Researcher: How does a small helical binder hold on to a patch of greasy methionines, phenylalanines and prolines bordered by polar side chains? That is the problem this site on an SCP2 domain-containing protein from Alicyclobacillaceae poses.

Target: METIDARTIFAGMKTQFDPSAAKGVNAKIVYELSGHDASSWTLSVQDGALDVCEGRDDGRVQAIVRMSSDDFVKVAMGKANPMTLFMTGKLKIEGDPFLAQKFQSFFKKPDNI

Starting minibinder: SAEELRAAIEYLLGLARQEAEEDGDKEWQEEVRELMRELREKGPEHYADIMRRVMEVVRKHVN

Predicted complex (target, then binder):
């Protein structure tokens, strides 16, 4: 866990992205990660193609997910449950909750099988 | 607001549906499906009750 950071998680996401799961989706979402290693990430899905850029896009976004960088890494590694984080206020959603949930489904842990 | 509460319910149920499918827990899948149907069929005056039940179901199944 401590040897993997959010940047590594986002870098790996593009290789695991399933375009068919995003069919018909044209949306942009921002992850605002807080804490010691704070960062912002803009994810765009357009015509089944995923684009991931560090930084906050100044254009329109449909949802913003706010959580600590440590919690984000834990969720990606299967060490924390986003439902628990949401219920305890550690994960916050602004904007469209369906898109936030949909984009979460794109980040499934890479299964070597 | 009712819109905010509905949005929170939708987010939690979406996550719960995904996890219940991944776990293969048929009882959990059925509970989530029922609550999704209730959210769709009932008006906003019921959202607080639906949220309470969603949280109970999630708490029951999340380790």
């Amino acid at each position: 866990m401590e040897t993997i950071d959010a940047r590594t998680i986002f870098a790996g996401m593009k290789t695991q992205f399933d375009p068919s799961a995003a069919k018909g989706v044209n949306a942009k979402i921002v992850y605002e990660l807080s804490g010691h290693d704070a960062s912002s990430w803009t994810l765009s899905v357009q015509d089944g193609a995923l684009d991931v850029c560090e930084g906050r896009d100044d254009g329109r976004v449909q949802a913003i997910v706010r959580m600590s960088s440590d919690d984000f890494v834990k969720v990606a590694m299967g060490k924390a449950n986003p439902m628990t984080l949401f219920m305890t206020g550690k994960l916050k959603i602004e904007g469209d909750p369906f898109l936030a949930q949909k984009f979460q489904s794109f980040f499934k842990k890479p299964d070597n099988i | 607001s009712a819109e905010e509460l509905r949005a929170a319910i939708e987010y939690l149920l979406g996550l719960a549906r995904q996890e219940a499918e991944e776990d293969g827990d048929k009882e959990w899948q059925e509970e989530v499906r029922e609550l999704m149907r209730e959210l769709r069929e009932k008006g906003p005056e019921h959202y607080a009750d639906i949220m309470r039940r969603v949280m109970e179901v999630v708490r029951k199944h999340v380790n």

Modeller: It has to cover the nonpolar surface without stranding polar groups away from water. The binder lays helix 1 across the site, with helices 2 and 3 contributing at one side. All structures and binding effects here are computed, and only experiments could confirm them. Each candidate is compared with the baseline, the best design so far.

Researcher: The binder's L12, in helix 1, rests against the target's M83, F86 and M87. Would L12W tighten or loosen the grip?

Modeller: Loosen it greatly, the prediction says. No reliable bound arrangement emerges. Tryptophan is hydrophobic too, but its double ring probably needs more room than this spot offers.

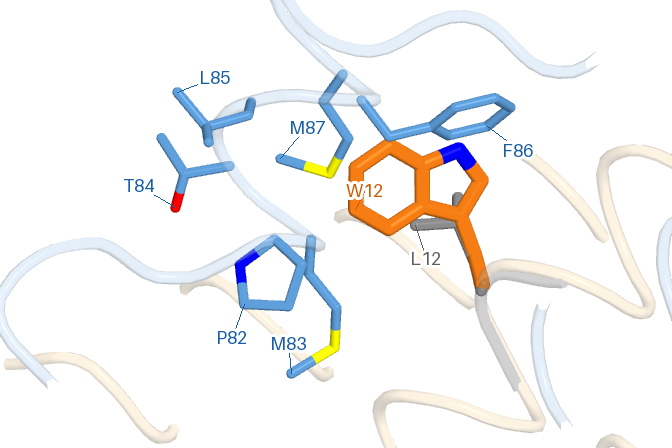
L12W overlaid on the baseline pose near target M83, F86 and M87, with the old side chain gray, the new one orange and target residues blue. These views use one predicted model apiece and draw its polar contacts as dashes; only those that persist from model to model count as bonds in the text.

Researcher: Also in helix 1, Y11 touches the target's F86, L91, I93, P97, A100 and Q101, while L15 meets its P82, M83, Q101 and Q104. Briefly: Y11M/L15F and binding?

Modeller: Predicted to impair it severely, leaving the placement uncertain. Losing tyrosine's broad ring or forcing a rigid one into position 15 could each be responsible.

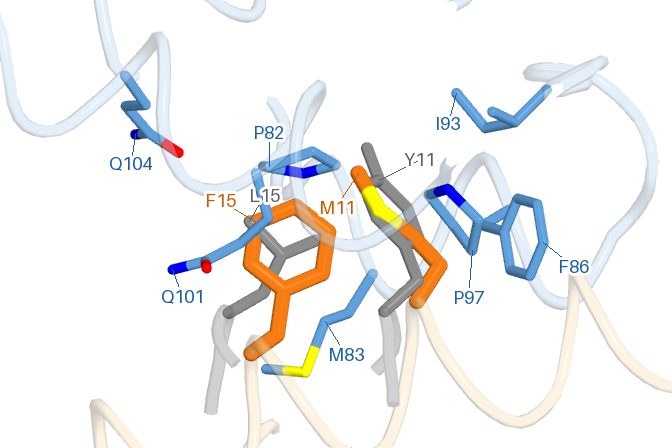
Y11M/L15F beside target P82, M83, F86, I93 and P97.

Researcher: G14 in helix 1 just grazes the target's Q101, as R59 in helix 3 does its M87. How would binding shift with G14Q/R59S?

Modeller: It would likely weaken. Q14 reaches the target's F98 and Q101, and S59 still only brushes M87. The binder's Y11 gains a hydrogen bond to target Q104, while its Q18 loses touch with target S105. These contacts don't explain the decline.

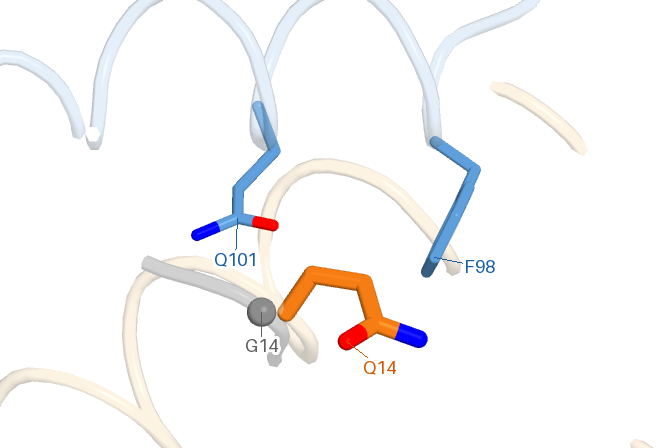
G14Q with target F98 and Q101.

Researcher: Further along helix 1, E19 hydrogen-bonds to the target's N81 and leans on its M83. Pair that position with the glycine: G14A/E19P, good idea or bad idea?

Modeller: Bad idea; predicted binding drops sharply, with no dependable pose. I suspect the proline, which lacks the backbone NH a helix needs, though the alanine isn't tested separately.

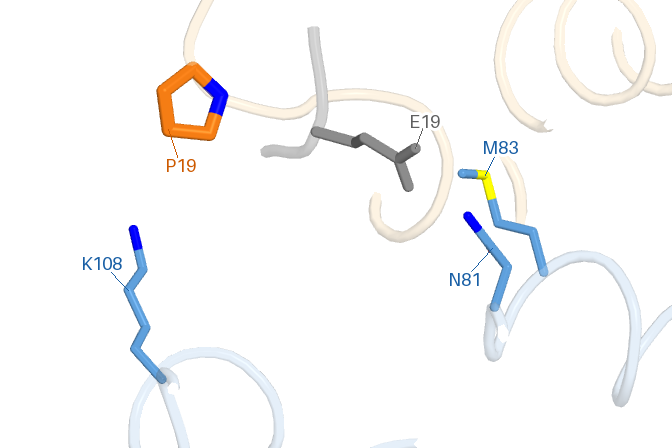
E19P overlaid on the baseline pose near target N81, M83 and K108.

Researcher: Take Y11 by itself, stretching from the target's F86 and I93 to its Q101. Would Y11L tighten or loosen the hold?

Modeller: Loosen it a great deal in the model, which finds no convincing complex. Leucine keeps the greasiness but lacks the reach, flat face and hydroxyl, so hydrophobicity alone seems insufficient here.

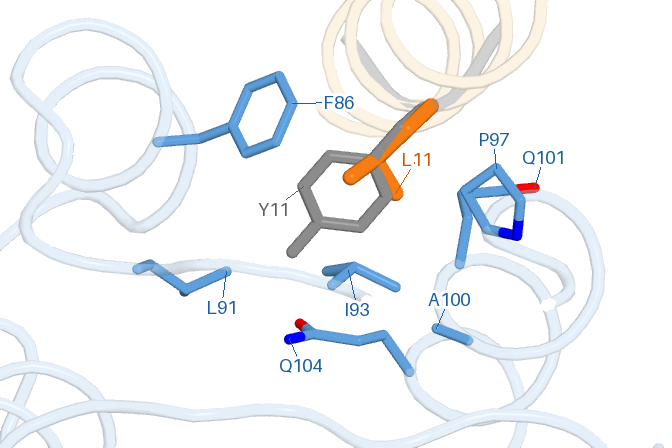
Y11L among target F86, L91, I93, P97 and Q104.

Researcher: A7, early in helix 1, sits on the target's P97, and L15 lies by its P82 and M83. What does A7G/L15F do to binding?

Modeller: It is expected to impair it, and the docking is unclear. Glycine removes a methyl contact and favors helices less, while phenylalanine may crowd its neighbors. Either could contribute.

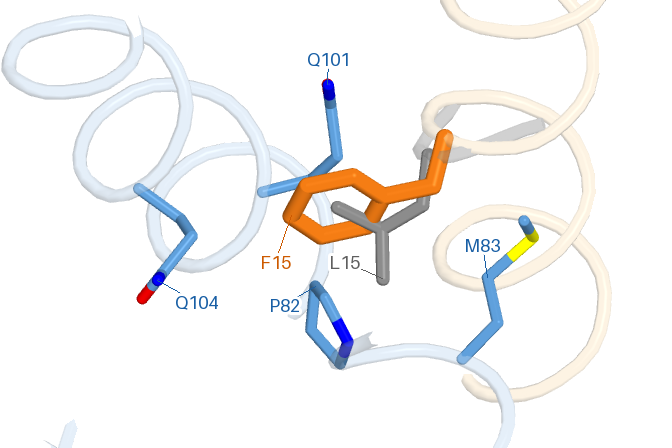
L15F near target P82, M83, Q101 and Q104.

Researcher: W28 in helix 2 contacts the target's M83, and V62 in helix 3 its N81. How would binding shift if the binder took on W28Y/V62A?

Modeller: It would probably weaken, and no trustworthy pose is found. Both side chains shrink, which may leave the target around M83 less well covered.

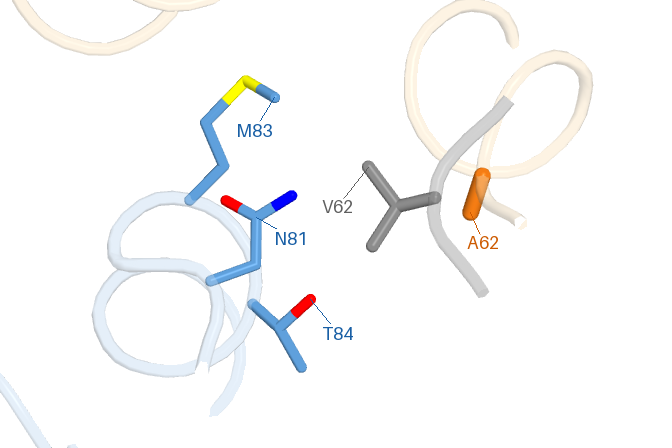
V62A beside target N81, M83 and T84.

Researcher: Q18 in helix 1 touches the target's S105, a turn beyond G14 and its faint contact with Q101. Is G14H/Q18E a good idea or a bad one?

Modeller: Neither, really. Predicted binding holds steady, so the baseline stays. H14 lies against the target's F98 and Q101, E18 hydrogen-bonds to Q101, and the binder's E10 settles on target P97. The cost of pulling polar groups from water may offset the added contact.

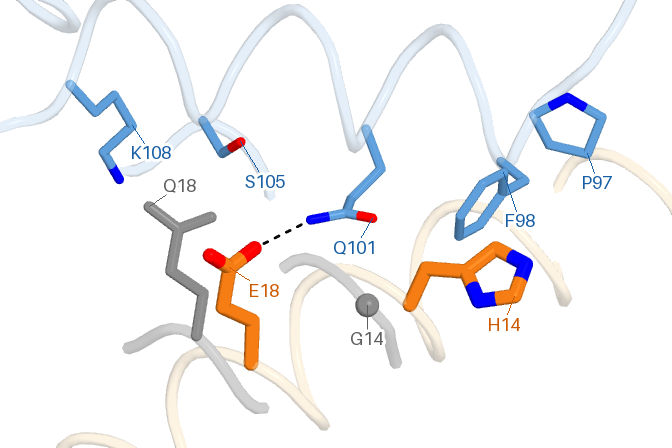
G14H/Q18E with target P97, F98, Q101 and S105.

Researcher: L15 lies between the target's nonpolar P82 and M83 and its polar Q101 and Q104. Would L15E tighten or loosen the grip?

Modeller: Loosen it, by prediction, with no well-defined binding mode. A carboxylate is probably a poor cover for proline and methionine, even with glutamines nearby.

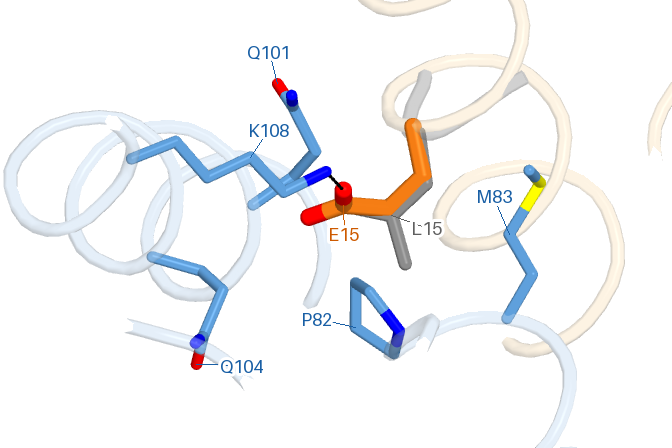
L15E near target P82, M83, Q101 and Q104.

Researcher: A8 in helix 1 meets the target's F86, and M55 in helix 3 its M87. Briefly: A8F/M55F and binding?

Modeller: Heavily impaired in the prediction, with no credible placement. The added rings may hold the surfaces apart or disturb the binder's own packing; I can't tell which replacement matters more.

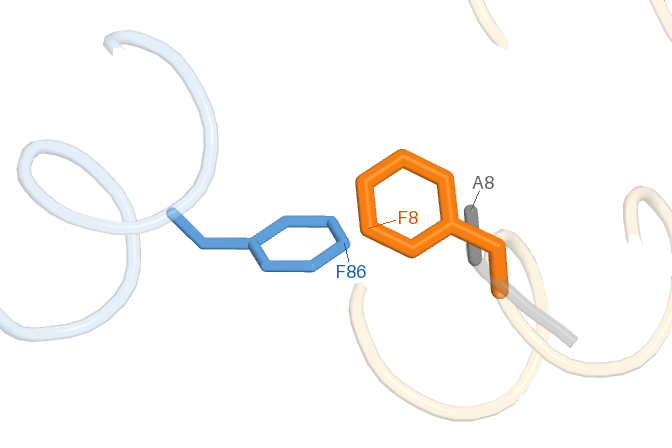
A8F overlaid on the baseline pose beside target F86.

Researcher: E10 in helix 1 only skims the target's P97, and V62 rests by its N81. How would binding respond to E10L/V62I?

Modeller: It would probably strengthen, and this candidate becomes the baseline. L10 now sits against the target's P97, and I62 contacts M83 instead of N81. Each pairs a nonpolar side chain with a nonpolar partner, a plausible gain, though their shares are unknown.

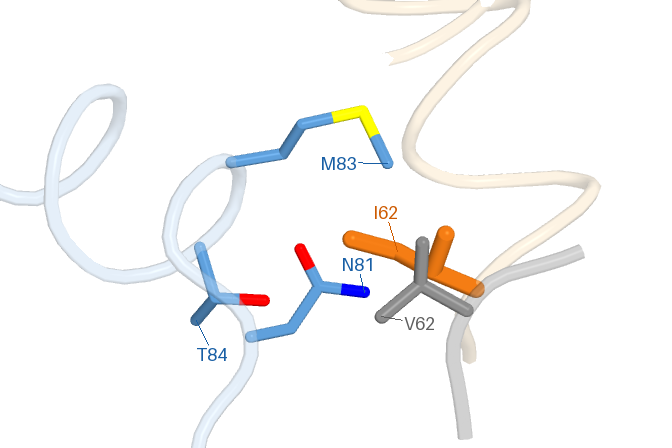
V62I beside target N81, M83 and T84.

Researcher: In this baseline, Y11 still spans the target's F86 to Q101, and L15 touches its P82, M83 and Q101. Y11F/L15F: good idea or bad idea?

Modeller: Bad idea; computed binding falls steeply and the pose is unresolved. Position 11 loses only its hydroxyl, which might matter, but L15F has appeared in other weakened candidates and clouds the comparison.

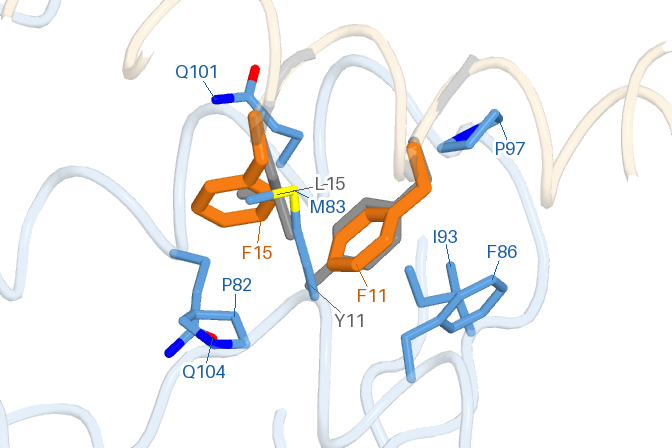
Y11F/L15F among target P82, M83, F86, I93 and Q104.

Researcher: Back to L12, nestled against the target's M83, F86 and M87. Would L12E tighten or loosen the hold?

Modeller: Loosen it drastically in the model, with no reliable complex. Burying a charge among those side chains should be costly. Taken with the tryptophan result, this suggests position 12 needs both nonpolar character and moderate size.

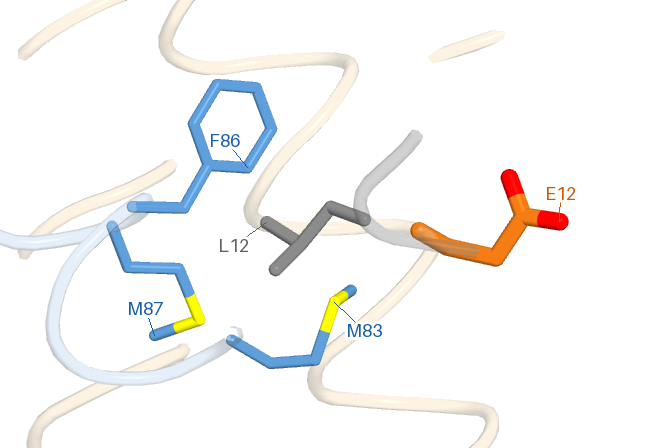
L12E against target M83, F86 and M87.

Researcher: With Y11 covering the target's F86 and I93, and L15 its P82 and M83, what does Y11F/L15E do to binding?

Modeller: It is predicted to impair it badly, and the binder finds no definite position. L15E was already unfavorable alone, so this says little about the tyrosine hydroxyl itself.

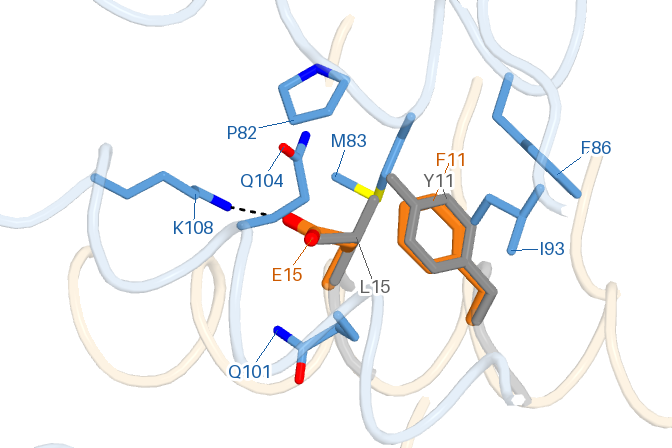
Y11F/L15E near target P82, M83, F86, I93 and Q104.

Researcher: L15 and E19 both touch the target's M83, and E19 hydrogen-bonds to its N81. How would binding shift with L15Y/E19D?

Modeller: It would likely weaken a lot, again without a dependable pose. Tyrosine may be too bulky at 15, while the shorter aspartate suits helices less and may not reach N81.

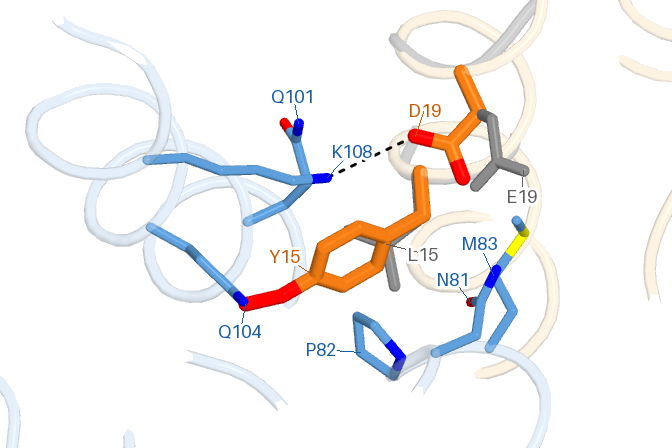
L15Y/E19D beside target N81, P82, M83 and Q101.

Researcher: G14 still hardly touches the target's Q101. Is G14L alone a good idea or a bad one?

Modeller: Good idea; predicted affinity rises, and it joins the baseline. L14 packs against the target's F98 and Q101. Glutamine and histidine reached the same residues without a net gain, although both came with other replacements. Leucine probably offers F98 a better nonpolar partner, and it should also steady the helix.

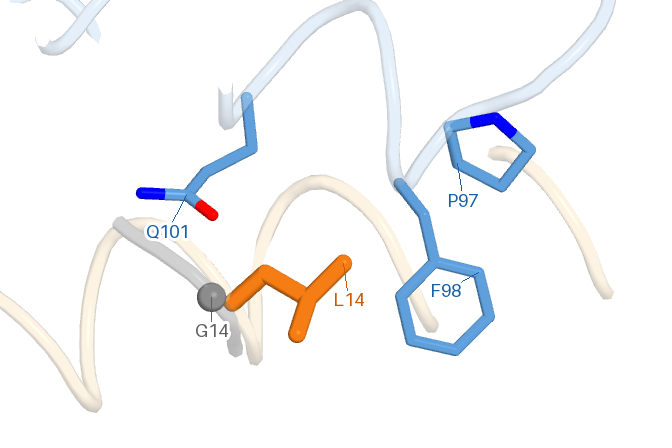
G14L with target P97, F98 and Q101.

Researcher: L15 contacts the target's P82, M83 and Q101, and E19 keeps its N81 hydrogen bond and M83 contact. Would L15M/E19Q tighten or loosen the grip?

Modeller: Tighten it, the model predicts, so both are carried forward. M15 keeps P82 and M83 and trades Q101 for F86. Q19 stays on M83 without the N81 hydrogen bond, so that bond appears dispensable. Flexible methionine may fit where rings could not, and a neutral amide may sit more easily beside M83, but neither replacement is isolated.

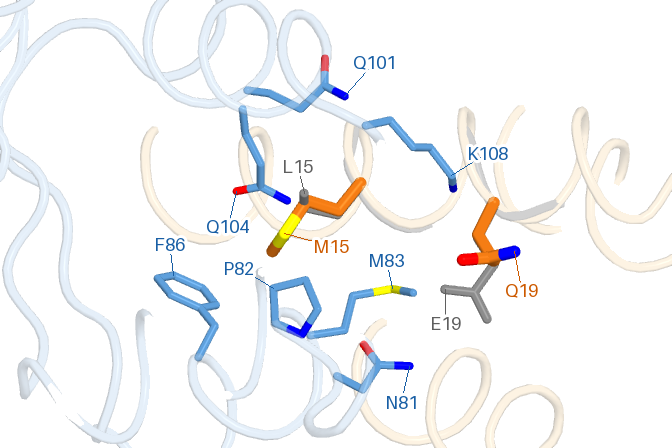
L15M/E19Q near target N81, P82, M83 and F86.

Researcher: A8 touches the target's F86, and L10 now lies on its P97 and F98. Briefly: A8L/L10T and binding?

Modeller: Expected to impair it, so neither is kept. L8 adds the target's I93 to its F86 contact, and T10 retains P97 and F98, so the contacts alone don't account for the loss. Leucine may crowd position 8, or threonine may provide less nonpolar cover and a weaker helix.

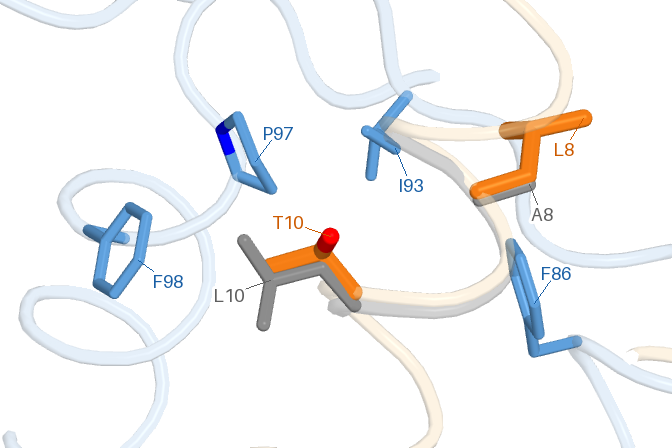
A8L/L10T with target F86, I93, P97 and F98.

Researcher: Which design comes out best overall?

Modeller: The one carrying E10L/G14L/L15M/E19Q/V62I. It is predicted to bind far better than the start, with a confidently modelled interface.

Its sequence: SAEELRAAILYLLLMARQQAEEDGDKEWQEEVRELMRELREKGPEHYADIMRRVMEVVRKHIN

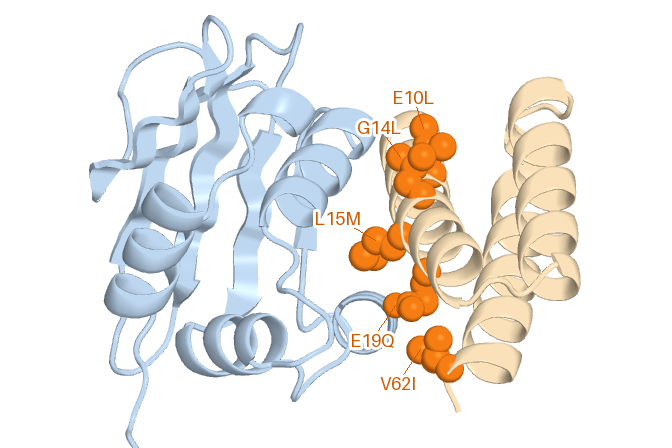
The whole final complex, with the target pale blue, the binder pale orange and side chains that differ from the start as orange spheres.

Researcher: So what does this target want from a binder?

Modeller: The predictions favor a closely fitted, largely nonpolar face on helix 1. Tyrosine at binder position 11 covers the target's F86, L91, I93, A100 and Q101 and hydrogen-bonds to Q104. Leucine at 12 fits M83, F86 and M87, with flexible methionine at 15 beside P82, M83 and F86. Leucines at 10 and 14 cover the target around P97 and F98, and small alanines remain at 7 and 8.

The binder's W28, M55, V58, R59 and I62 complete the cover over target M83 and M87, with neutral Q19 also on M83. At the rim, binder Q18 hydrogen-bonds to target Q101 and binder E22 forms a salt bridge with target K108, though neither contribution is tested alone.

The predictions disfavor a negative charge at 12 or 15, tryptophan at 12 and leucine at 11. From paired replacements, and so less certainly, they also argue against rings at 15, extra bulk at 8, proline at 19 and smaller side chains at 28 and 62.